Mutating a nanobody against a YbaK-domain protein

The target is the YbaK/aminoacyl-tRNA synthetase-associated domain-containing protein from Candidatus Woesebacteria: MKTFESIKTNLETKGVKFEVVTFIDTAVSARTEDTSLEHNYNPNNSIKTLVISTNDGYKGIILKGSDRIDQPKLKAIVGKWRVVDSDTLQKELAYVPGTICPLDLDMPIIIDKSALDLKIWSMGAGANNKGFNIEVTEVLKHLSEHKIEAVRLEV

The starting nanobody, numbered sequentially along its chain: QVQLVESGGGLVQAGDSLRLSCAASGLTSGPYEMGWFRQAPGREREFVASIFWGGGSTYGTDSVKGRFAISRDNAKNTMYLQMNSLKPEDTAVYYCAASDDGSWFGHFDYWGQGTQVTVSS

Predicted starting complex, target first:
Amino acid sequence: MKTFESIKTNLETKGVKFEVVTFIDTAVSARTEDTSLEHNYNPNNSIKTLVISTNDGYKGIILKGSDRIDQPKLKAIVGKWRVVDSDTLQKELAYVPGTICPLDLDMPIIIDKSALDLKIWSMGAGANNKGFNIEVTEVLKHLSEHKIEAVRLEV
Amino acid sequence: QVQLVESGGGLVQAGDSLRLSCAASGLTSGPYEMGWFRQAPGREREFVASIFWGGGSTYGTDSVKGRFAISRDNAKNTMYLQMNSLKPEDTAVYYCAASDDGSWFGHFDYWGQGTQVTVSS
């Protein structure tokens, strides 16, 4: 099972520059933290990382935390797909659900182009109360093979 | 449109049981995770319990462990909260919440309107 420490070590080994953040967490273990004092987190910088299954294997999808996938747009790029469920994520990818760090993924990644409007990404770090702030330019240096597409649902 | 509809709240005496239900509709791929939160007057909303739809793993806050049990019916897209040995401090509005993409642990995009649970001494 991936942990905050194992992922942090992986990023350090790769030479990734990052800042650690602590999040308010609706899970049991983090409920006593006073997030009114969390000074290094801006929710507008939040991204989400999804793992999807396709006929060609697993792929990572990155989009802004406030955005949702436009299903027809993504289908046009990857064919039939579904979000990998929590059981498969744990058993096959060793992630606690909801804690994916995209720099720790070893699979092709699609970035929604509007996420590149941000300068800093706040992302999962393998634990329900931890995240990383990383400059987008630094992310792009270290990310697995990726392509940029328009896949978010437009409002 | 995603809708979450809670039911099963009411007025009960300390030591009684209640079963809350939350029916989810409008989630194209179904829920990824569903959860219960509660809010007493003048207090912040707090996490009670959650369940993952794929594997059925559950989490619950310490104050309700051993007394509350969360479960689901995948065929009906319905989550349940069985509340046993109710105490006056369990009095709150109980909210159903759902996530359909698993993007962040404990992050819920959809919320119900809530159902009142009142436990008298």

Every structure described here, and every gain, loss or tie, is a computational estimate rather than a measurement.

1. We begin in the nanobody's CDR2 loop with Phe52 to Pro. The phenylalanine rests against Ser86 and Pro97 of the target. This design ranks worse than the starting nanobody, which remains the parent sequence. The calculation finds no reliable placement for the mutant, perhaps because proline both removes the aromatic surface and constrains the backbone.

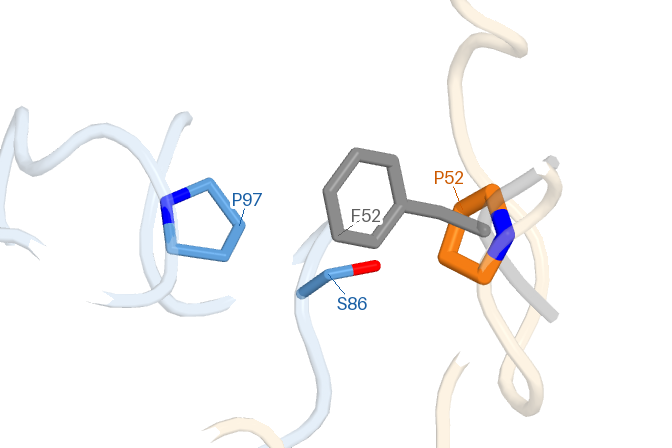
Phe52 to Pro, with the old side chain in gray, the new one in orange, and target Ser86 and Pro97 in blue. The close-ups each come from a single predicted structure, whose polar contacts are dashed; the text counts only contacts that most of the models share.

2. In CDR3, we pair Asp100 to Gln with Trp104 to Gln. The aspartate forms a salt bridge with target Arg68, and the tryptophan lies against target Phe23 and Met123. The calculation disfavors the pair, and the binding geometry becomes uncertain. Losing the charge, the large ring or both could be responsible.

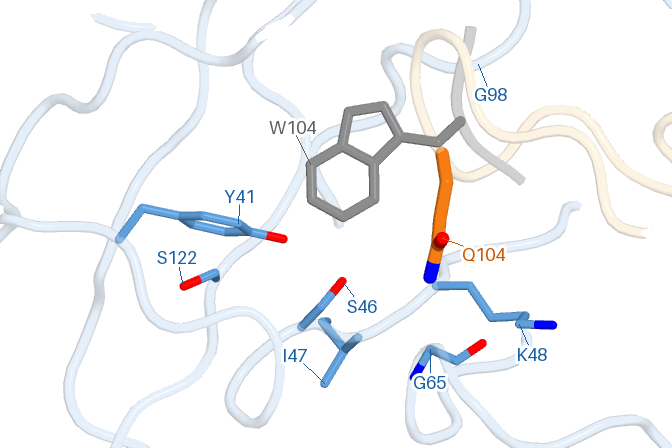
Trp104 to Gln, overlaid on the parent pose near target Tyr41, Ser46 and Lys48.

3. Next come Gly55 to Arg in CDR2 and Gly102 to Asp in CDR3. The first glycine only brushes target Ser86 and Asp87, and the second grazes target Gly98. The design ranks worse, with no dependable model of the complex. A charged side chain may be hard to accommodate at either site.

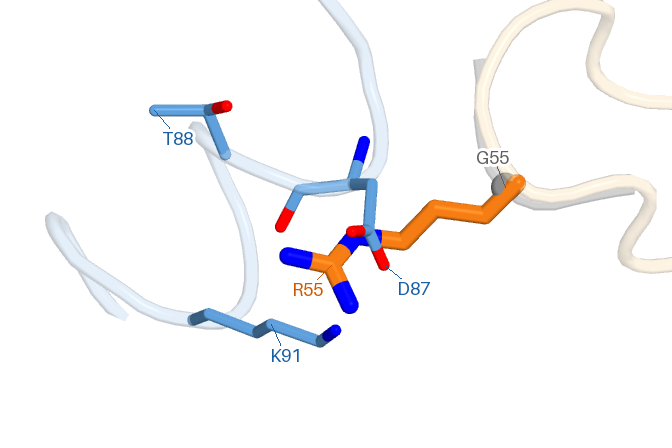
Gly55 to Arg, overlaid on the parent pose near target Asp87, Thr88 and Lys91.

4. In CDR1, Ser29 to Ile replaces a residue that hardly reaches target Gln71. The mutation is predicted to be damaging, so we still keep the starting sequence. The mutant cannot be placed with confidence, and so faint an original contact does not explain why.

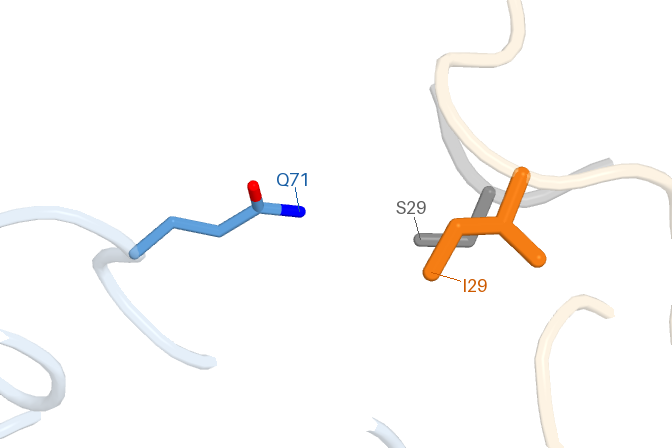
Ser29 to Ile, overlaid on the parent pose beside target Gln71.

5. Now we combine Gly55 to Ala with Phe105 to Met. The glycine skims target Ser86 and Asp87, while the CDR3 phenylalanine contacts target Ala27, Gly98 and Asn128, with a backbone hydrogen bond to Gly98. This design ranks better and becomes the parent sequence. Ala55 sits against target Ser86 and hydrogen-bonds to it through the backbone. Met105 keeps the Gly98 bond and meets target Ala30 and Asn128. The nanobody also shifts: its Phe52 reaches target Gly98, its Tyr59 reaches Asn128, and its Phe47 trades Val28 for Ala27. A small methyl group and a flexible methionine may let the loops settle, but we cannot separate their contributions.

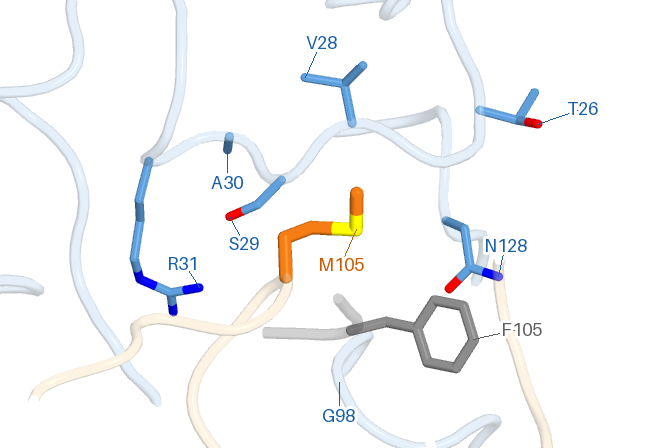
Phe105 to Met, with target Val28, Ala30, Gly98 and Asn128.

6. Asp100 to Asn changes the CDR3 residue that is salt-bridged to target Arg68. The calculation strongly disfavors it and yields no trustworthy pose. Asparagine is nearly the same size as aspartate but neutral, which suggests that the negative charge matters in this parent. The earlier design containing glutamine here fits that reading.

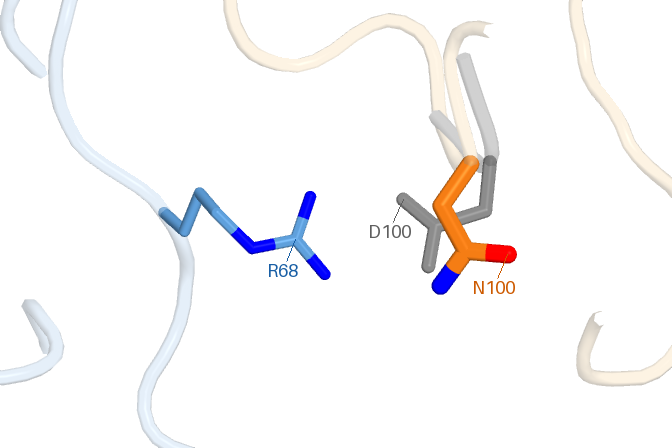
Asp100 to Asn, overlaid on the parent pose beside target Arg68.

7. Two CDR3 neighbors change together, Trp104 to Gln and Met105 to Gln. The tryptophan now touches target Phe23, Tyr41, Ser122, Met123, Gly124 and Gly131, while the methionine contacts Ala30 and Asn128 and bonds to the Gly98 backbone. The result ranks far worse, and its position on the target is unclear. Polar amides probably cannot replace so much nonpolar packing.

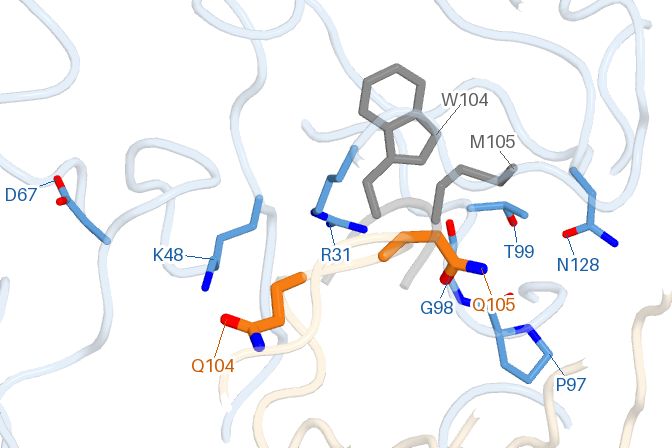
Trp104 to Gln and Met105 to Gln, overlaid on the parent pose near target Arg31, Lys48, Gly98 and Asn128.

8. We return to CDR1 for Ser29 to Gln. In this parent the serine has no lasting contact with the target. The mutation is predicted to be advantageous, and we carry it forward. Gln29 lies along target Arg82 and hydrogen-bonds to the backbone of Val83, while the nanobody's Phe47 regains target Val28. Glutamine seems to supply both reach and a polar tip, a combination that serine and isoleucine lack.

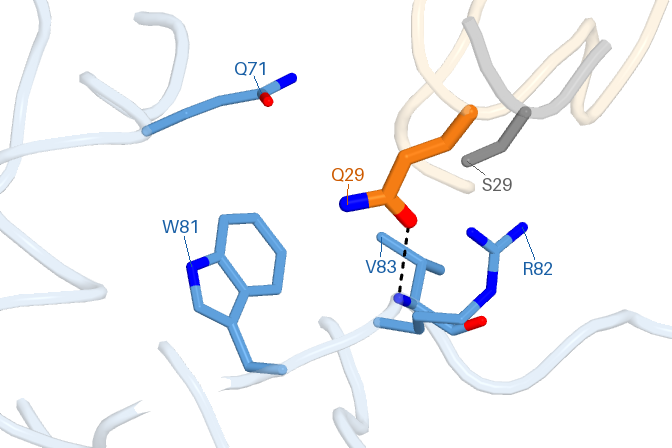
Ser29 to Gln, with target Gln71, Trp81, Arg82 and Val83.

9. Phe52 to Ile replaces the CDR2 ring that now spans target Ser86, Pro97 and Gly98. Compared with the parent sequence, it ranks worse. Isoleucine retains only the Pro97 contact. Being hydrophobic is apparently not enough here, since a short, branched side chain covers less of this patch than a flat ring.

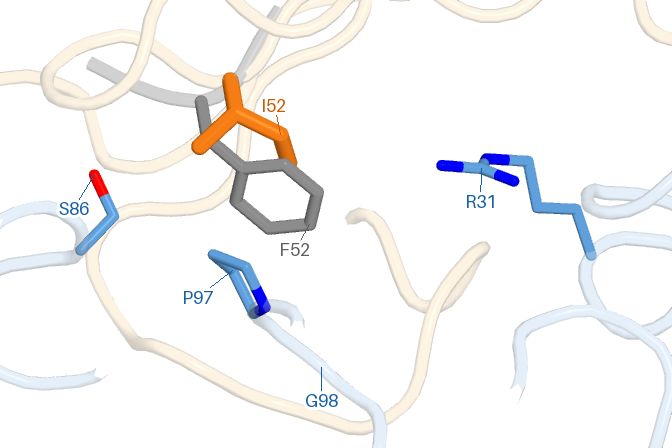
Phe52 to Ile, with target Arg31, Ser86, Pro97 and Gly98.

10. This design joins Tyr59 to Phe in CDR2 with Phe108 to His in CDR3. The tyrosine touches and hydrogen-bonds to target Asn128, whereas the phenylalanine just grazes target Arg31. The pair is disfavored by the calculation. Phe59 contacts target Ala27 and Asn128 without the hydrogen bond, His108 has no stable partner, and the nanobody's Phe52 loses target Ser86. The missing hydroxyl is a plausible cause, although the histidine may contribute.

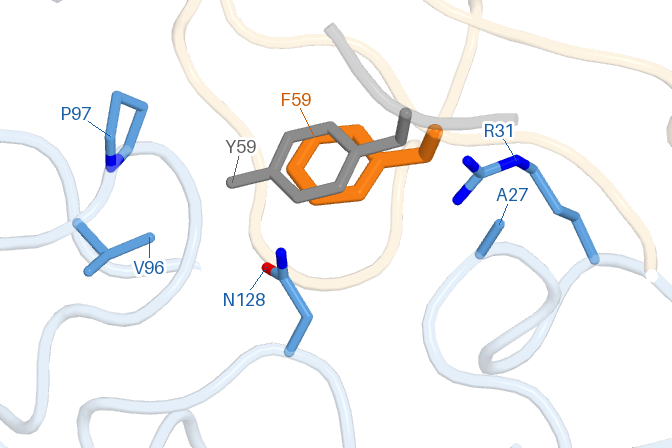
Tyr59 to Phe, with target Ala27, Pro97 and Asn128.

11. Ser103 to Gly removes the side chain of a CDR3 residue that contacts and hydrogen-bonds to target Lys48. The calculation favors this design, making it the parent sequence. Gly103 only brushes target Lys48, Thr49 and Leu50, but its neighbor Trp104 rearranges. It leaves target Phe23 and Ser122 for Arg31 and Ser46, and hydrogen-bonds to Ser46. The nanobody's Phe52 meanwhile loses target Gly98. Glycine's backbone freedom may seat the tryptophan well enough to outweigh these losses.

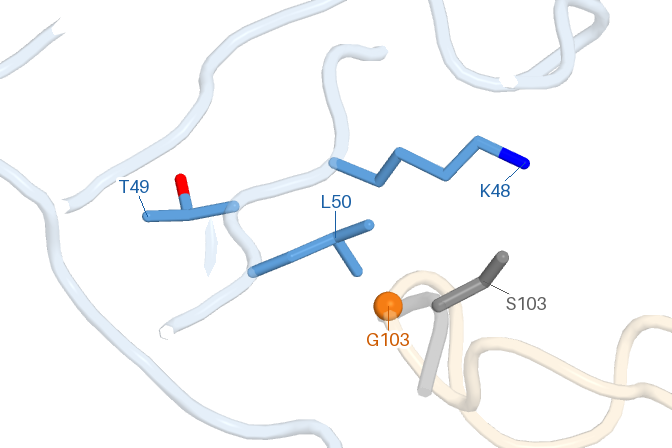
Ser103 to Gly, with target Lys48, Thr49 and Leu50.

12. Consider Phe52 to Tyr together with Gly102 to Leu. The phenylalanine covers target Ser86 and Pro97, and the glycine lightly touches target Gly98. The combination is predicted to be severely damaging, and no convincing pose emerges. Both mutations add bulk, so crowding at either site is a reasonable guess.

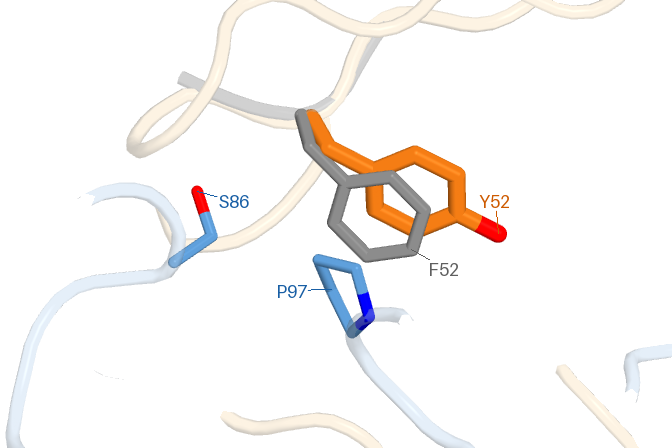
Phe52 to Tyr, overlaid on the parent pose near target Ser86 and Pro97.

13. Gly106 to Val alters a CDR3 residue in marginal contact with the target's Val28 and Ser29. It is predicted to be tolerated, ranking about the same, and the parent sequence stays. In a shifted pose, Val106 makes a backbone hydrogen bond with target Ala30, and the nanobody's Glu33 and Asp100 gain salt bridges to target Arg31 and Arg68, respectively. However, Trp104 gives up target Arg31 and Ser46 and returns to Phe23. The gains and losses appear to cancel.

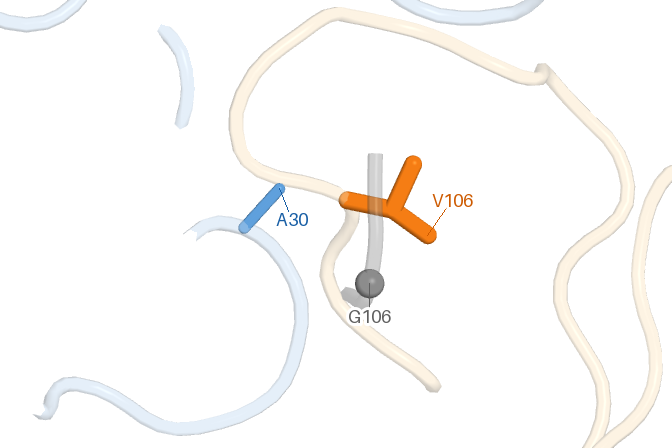
Gly106 to Val beside target Ala30, with the parent nanobody overlaid on the new pose.

14. Here we have Tyr32 to Val in CDR1 and Tyr110 to Thr in CDR3. Tyr32 lies across target Val83, Asp85 and Ser86, while Tyr110 makes only glancing contact with target Arg68 in this comparison. The design ranks far worse. Val32 has no persistent contact, and Thr110 still only grazes Arg68. The pose shifts, giving Asp100 its bridge to target Arg68 but moving Trp104 from target Arg31 and Ser46 to Phe23 and Ser122. Losing the Tyr32 ring is the likelier cause, though this pair cannot prove it.

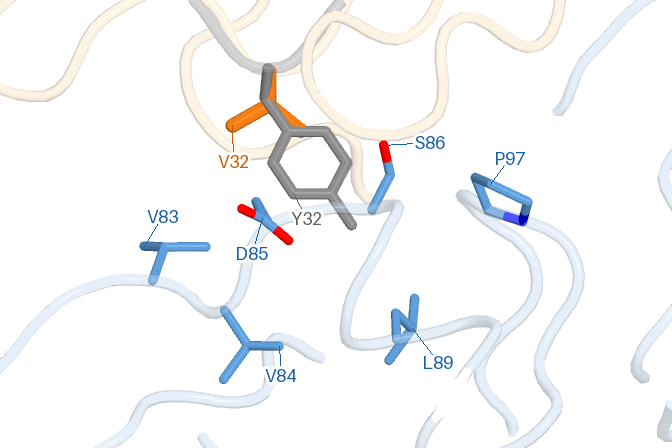
Tyr32 to Val, with target Val83, Asp85 and Ser86.

15. In CDR2, Gly54 to Met changes a residue whose backbone hydrogen-bonds to target Ser86. This one is favored by the calculation and enters the parent sequence. Met54 preserves that bond and adds packing against target Asp85. The flexible side chain probably extends the interface without disturbing its neighbors.

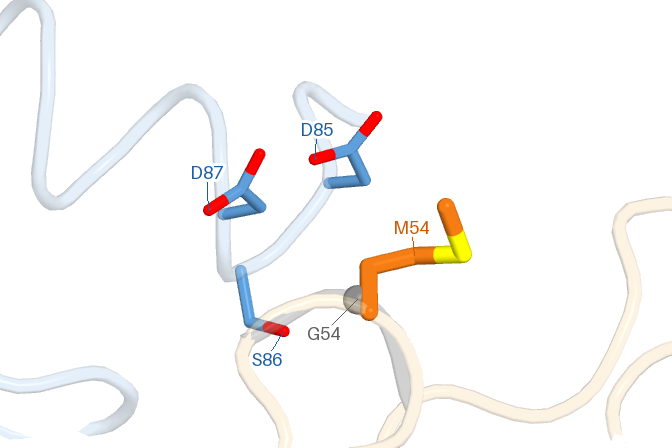
Gly54 to Met, with target Asp85, Ser86 and Asp87.

16. One position along is Ala55 to His. The alanine rests on target Ser86 and bonds to it through the backbone. The mutation is strongly disfavored. Yet His55 keeps those interactions, reaches target Asp87 and Gln90, and hydrogen-bonds to Gln90, while Trp104 loses target Lys48. These contacts do not readily explain so large a drop, though the earlier design with arginine here is also consistent with a preference for small residues.

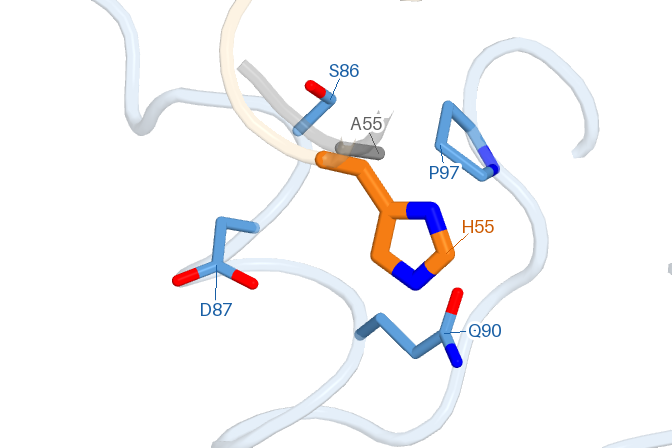
Ala55 to His, with target Ser86, Asp87, Gln90 and Pro97.

17. Tyr32 to Arg replaces the CDR1 ring that covers target Val83, Asp85 and Ser86. It is predicted to be highly damaging, leaving the binding geometry unresolved. Although arginine could in principle pair with Asp85, this result and the valine design both suggest that the patch prefers an aromatic face.

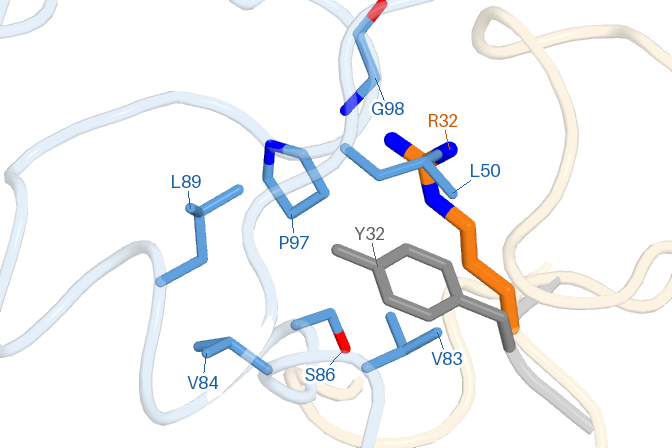
Tyr32 to Arg, overlaid on the parent pose near target Val83, Ser86, Leu89 and Pro97.

18. We now pair Phe52 to Ile with Trp104 to Leu. The phenylalanine contacts target Ser86 and Pro97, and the tryptophan sits among target Arg31, Ser46, Lys48 and Gly65, hydrogen-bonded to Ser46. The design ranks far worse and has no reliable pose. Isoleucine alone is already disfavored in an earlier parent, and leucine probably adds to the cost, lacking both the breadth and the hydrogen-bond donor of the indole ring.

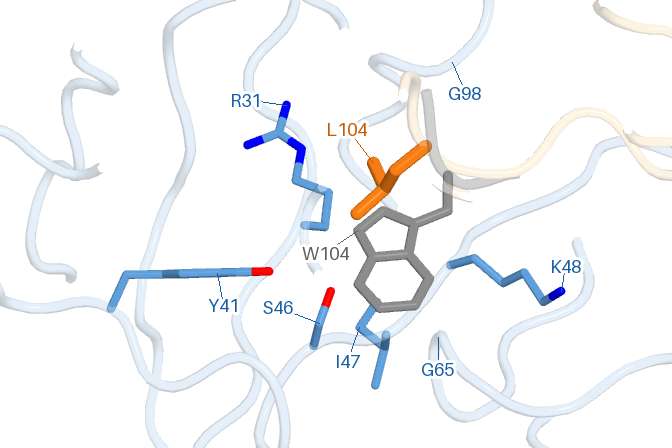
Trp104 to Leu, overlaid on the parent pose near target Arg31, Ser46, Lys48 and Gly65.

The best sequence overall is design 15, which carries Ser29 to Gln, Gly54 to Met, Gly55 to Ala, Ser103 to Gly and Phe105 to Met. It ranks far better than the start, and its interface is predicted with confidence.

Its sequence is: QVQLVESGGGLVQAGDSLRLSCAASGLTQGPYEMGWFRQAPGREREFVASIFWMAGSTYGTDSVKGRFAISRDNAKNTMYLQMNSLKPEDTAVYYCAASDDGGWMGHFDYWGQGTQVTVSS

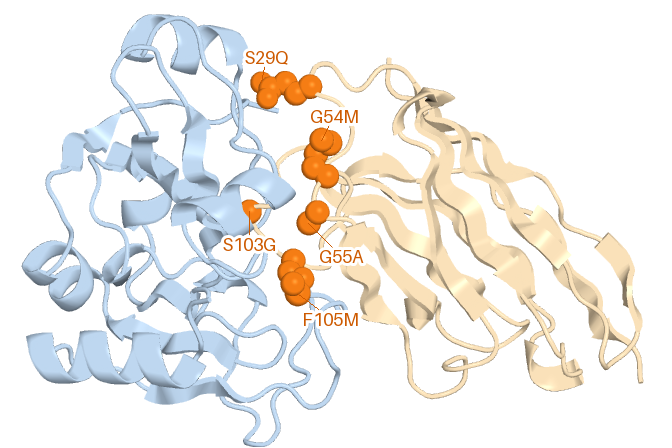
The whole final complex, with the target in pale blue, the nanobody in pale orange, and side chains that differ from the start as orange spheres.

So what does this target want from a binder? Around the target's Arg82 to Ser86 stretch and Pro97, the predictions favor the aromatic rings of Tyr32 and Phe52. They also favor a long polar side chain at nanobody position 29, methionine at 54 and a small residue at 55, with the backbones of the latter two bonding to target Ser86.

In CDR3, they favor tryptophan at 104, reaching target Arg31 and Ser46, with a flexible glycine before it. Methionine at 105, tested for benefit only alongside Ala55, joins Tyr59 against target Asn128. Acidic residues appear to suit the target's basic ones: Asp101 pairs with Lys48, and Asp109 lies against Arg68, where Tyr110 also hydrogen-bonds in the final model. Asp100 looks worth keeping, although its salt bridge comes and goes.

The predictions argue against replacing the rings at 32, 52 and 104, neutralizing Asp100, or putting a bulky residue at 55. Less firmly, since the evidence comes from paired mutations, they also discourage enlarging Gly102 or removing the hydroxyl of Tyr59.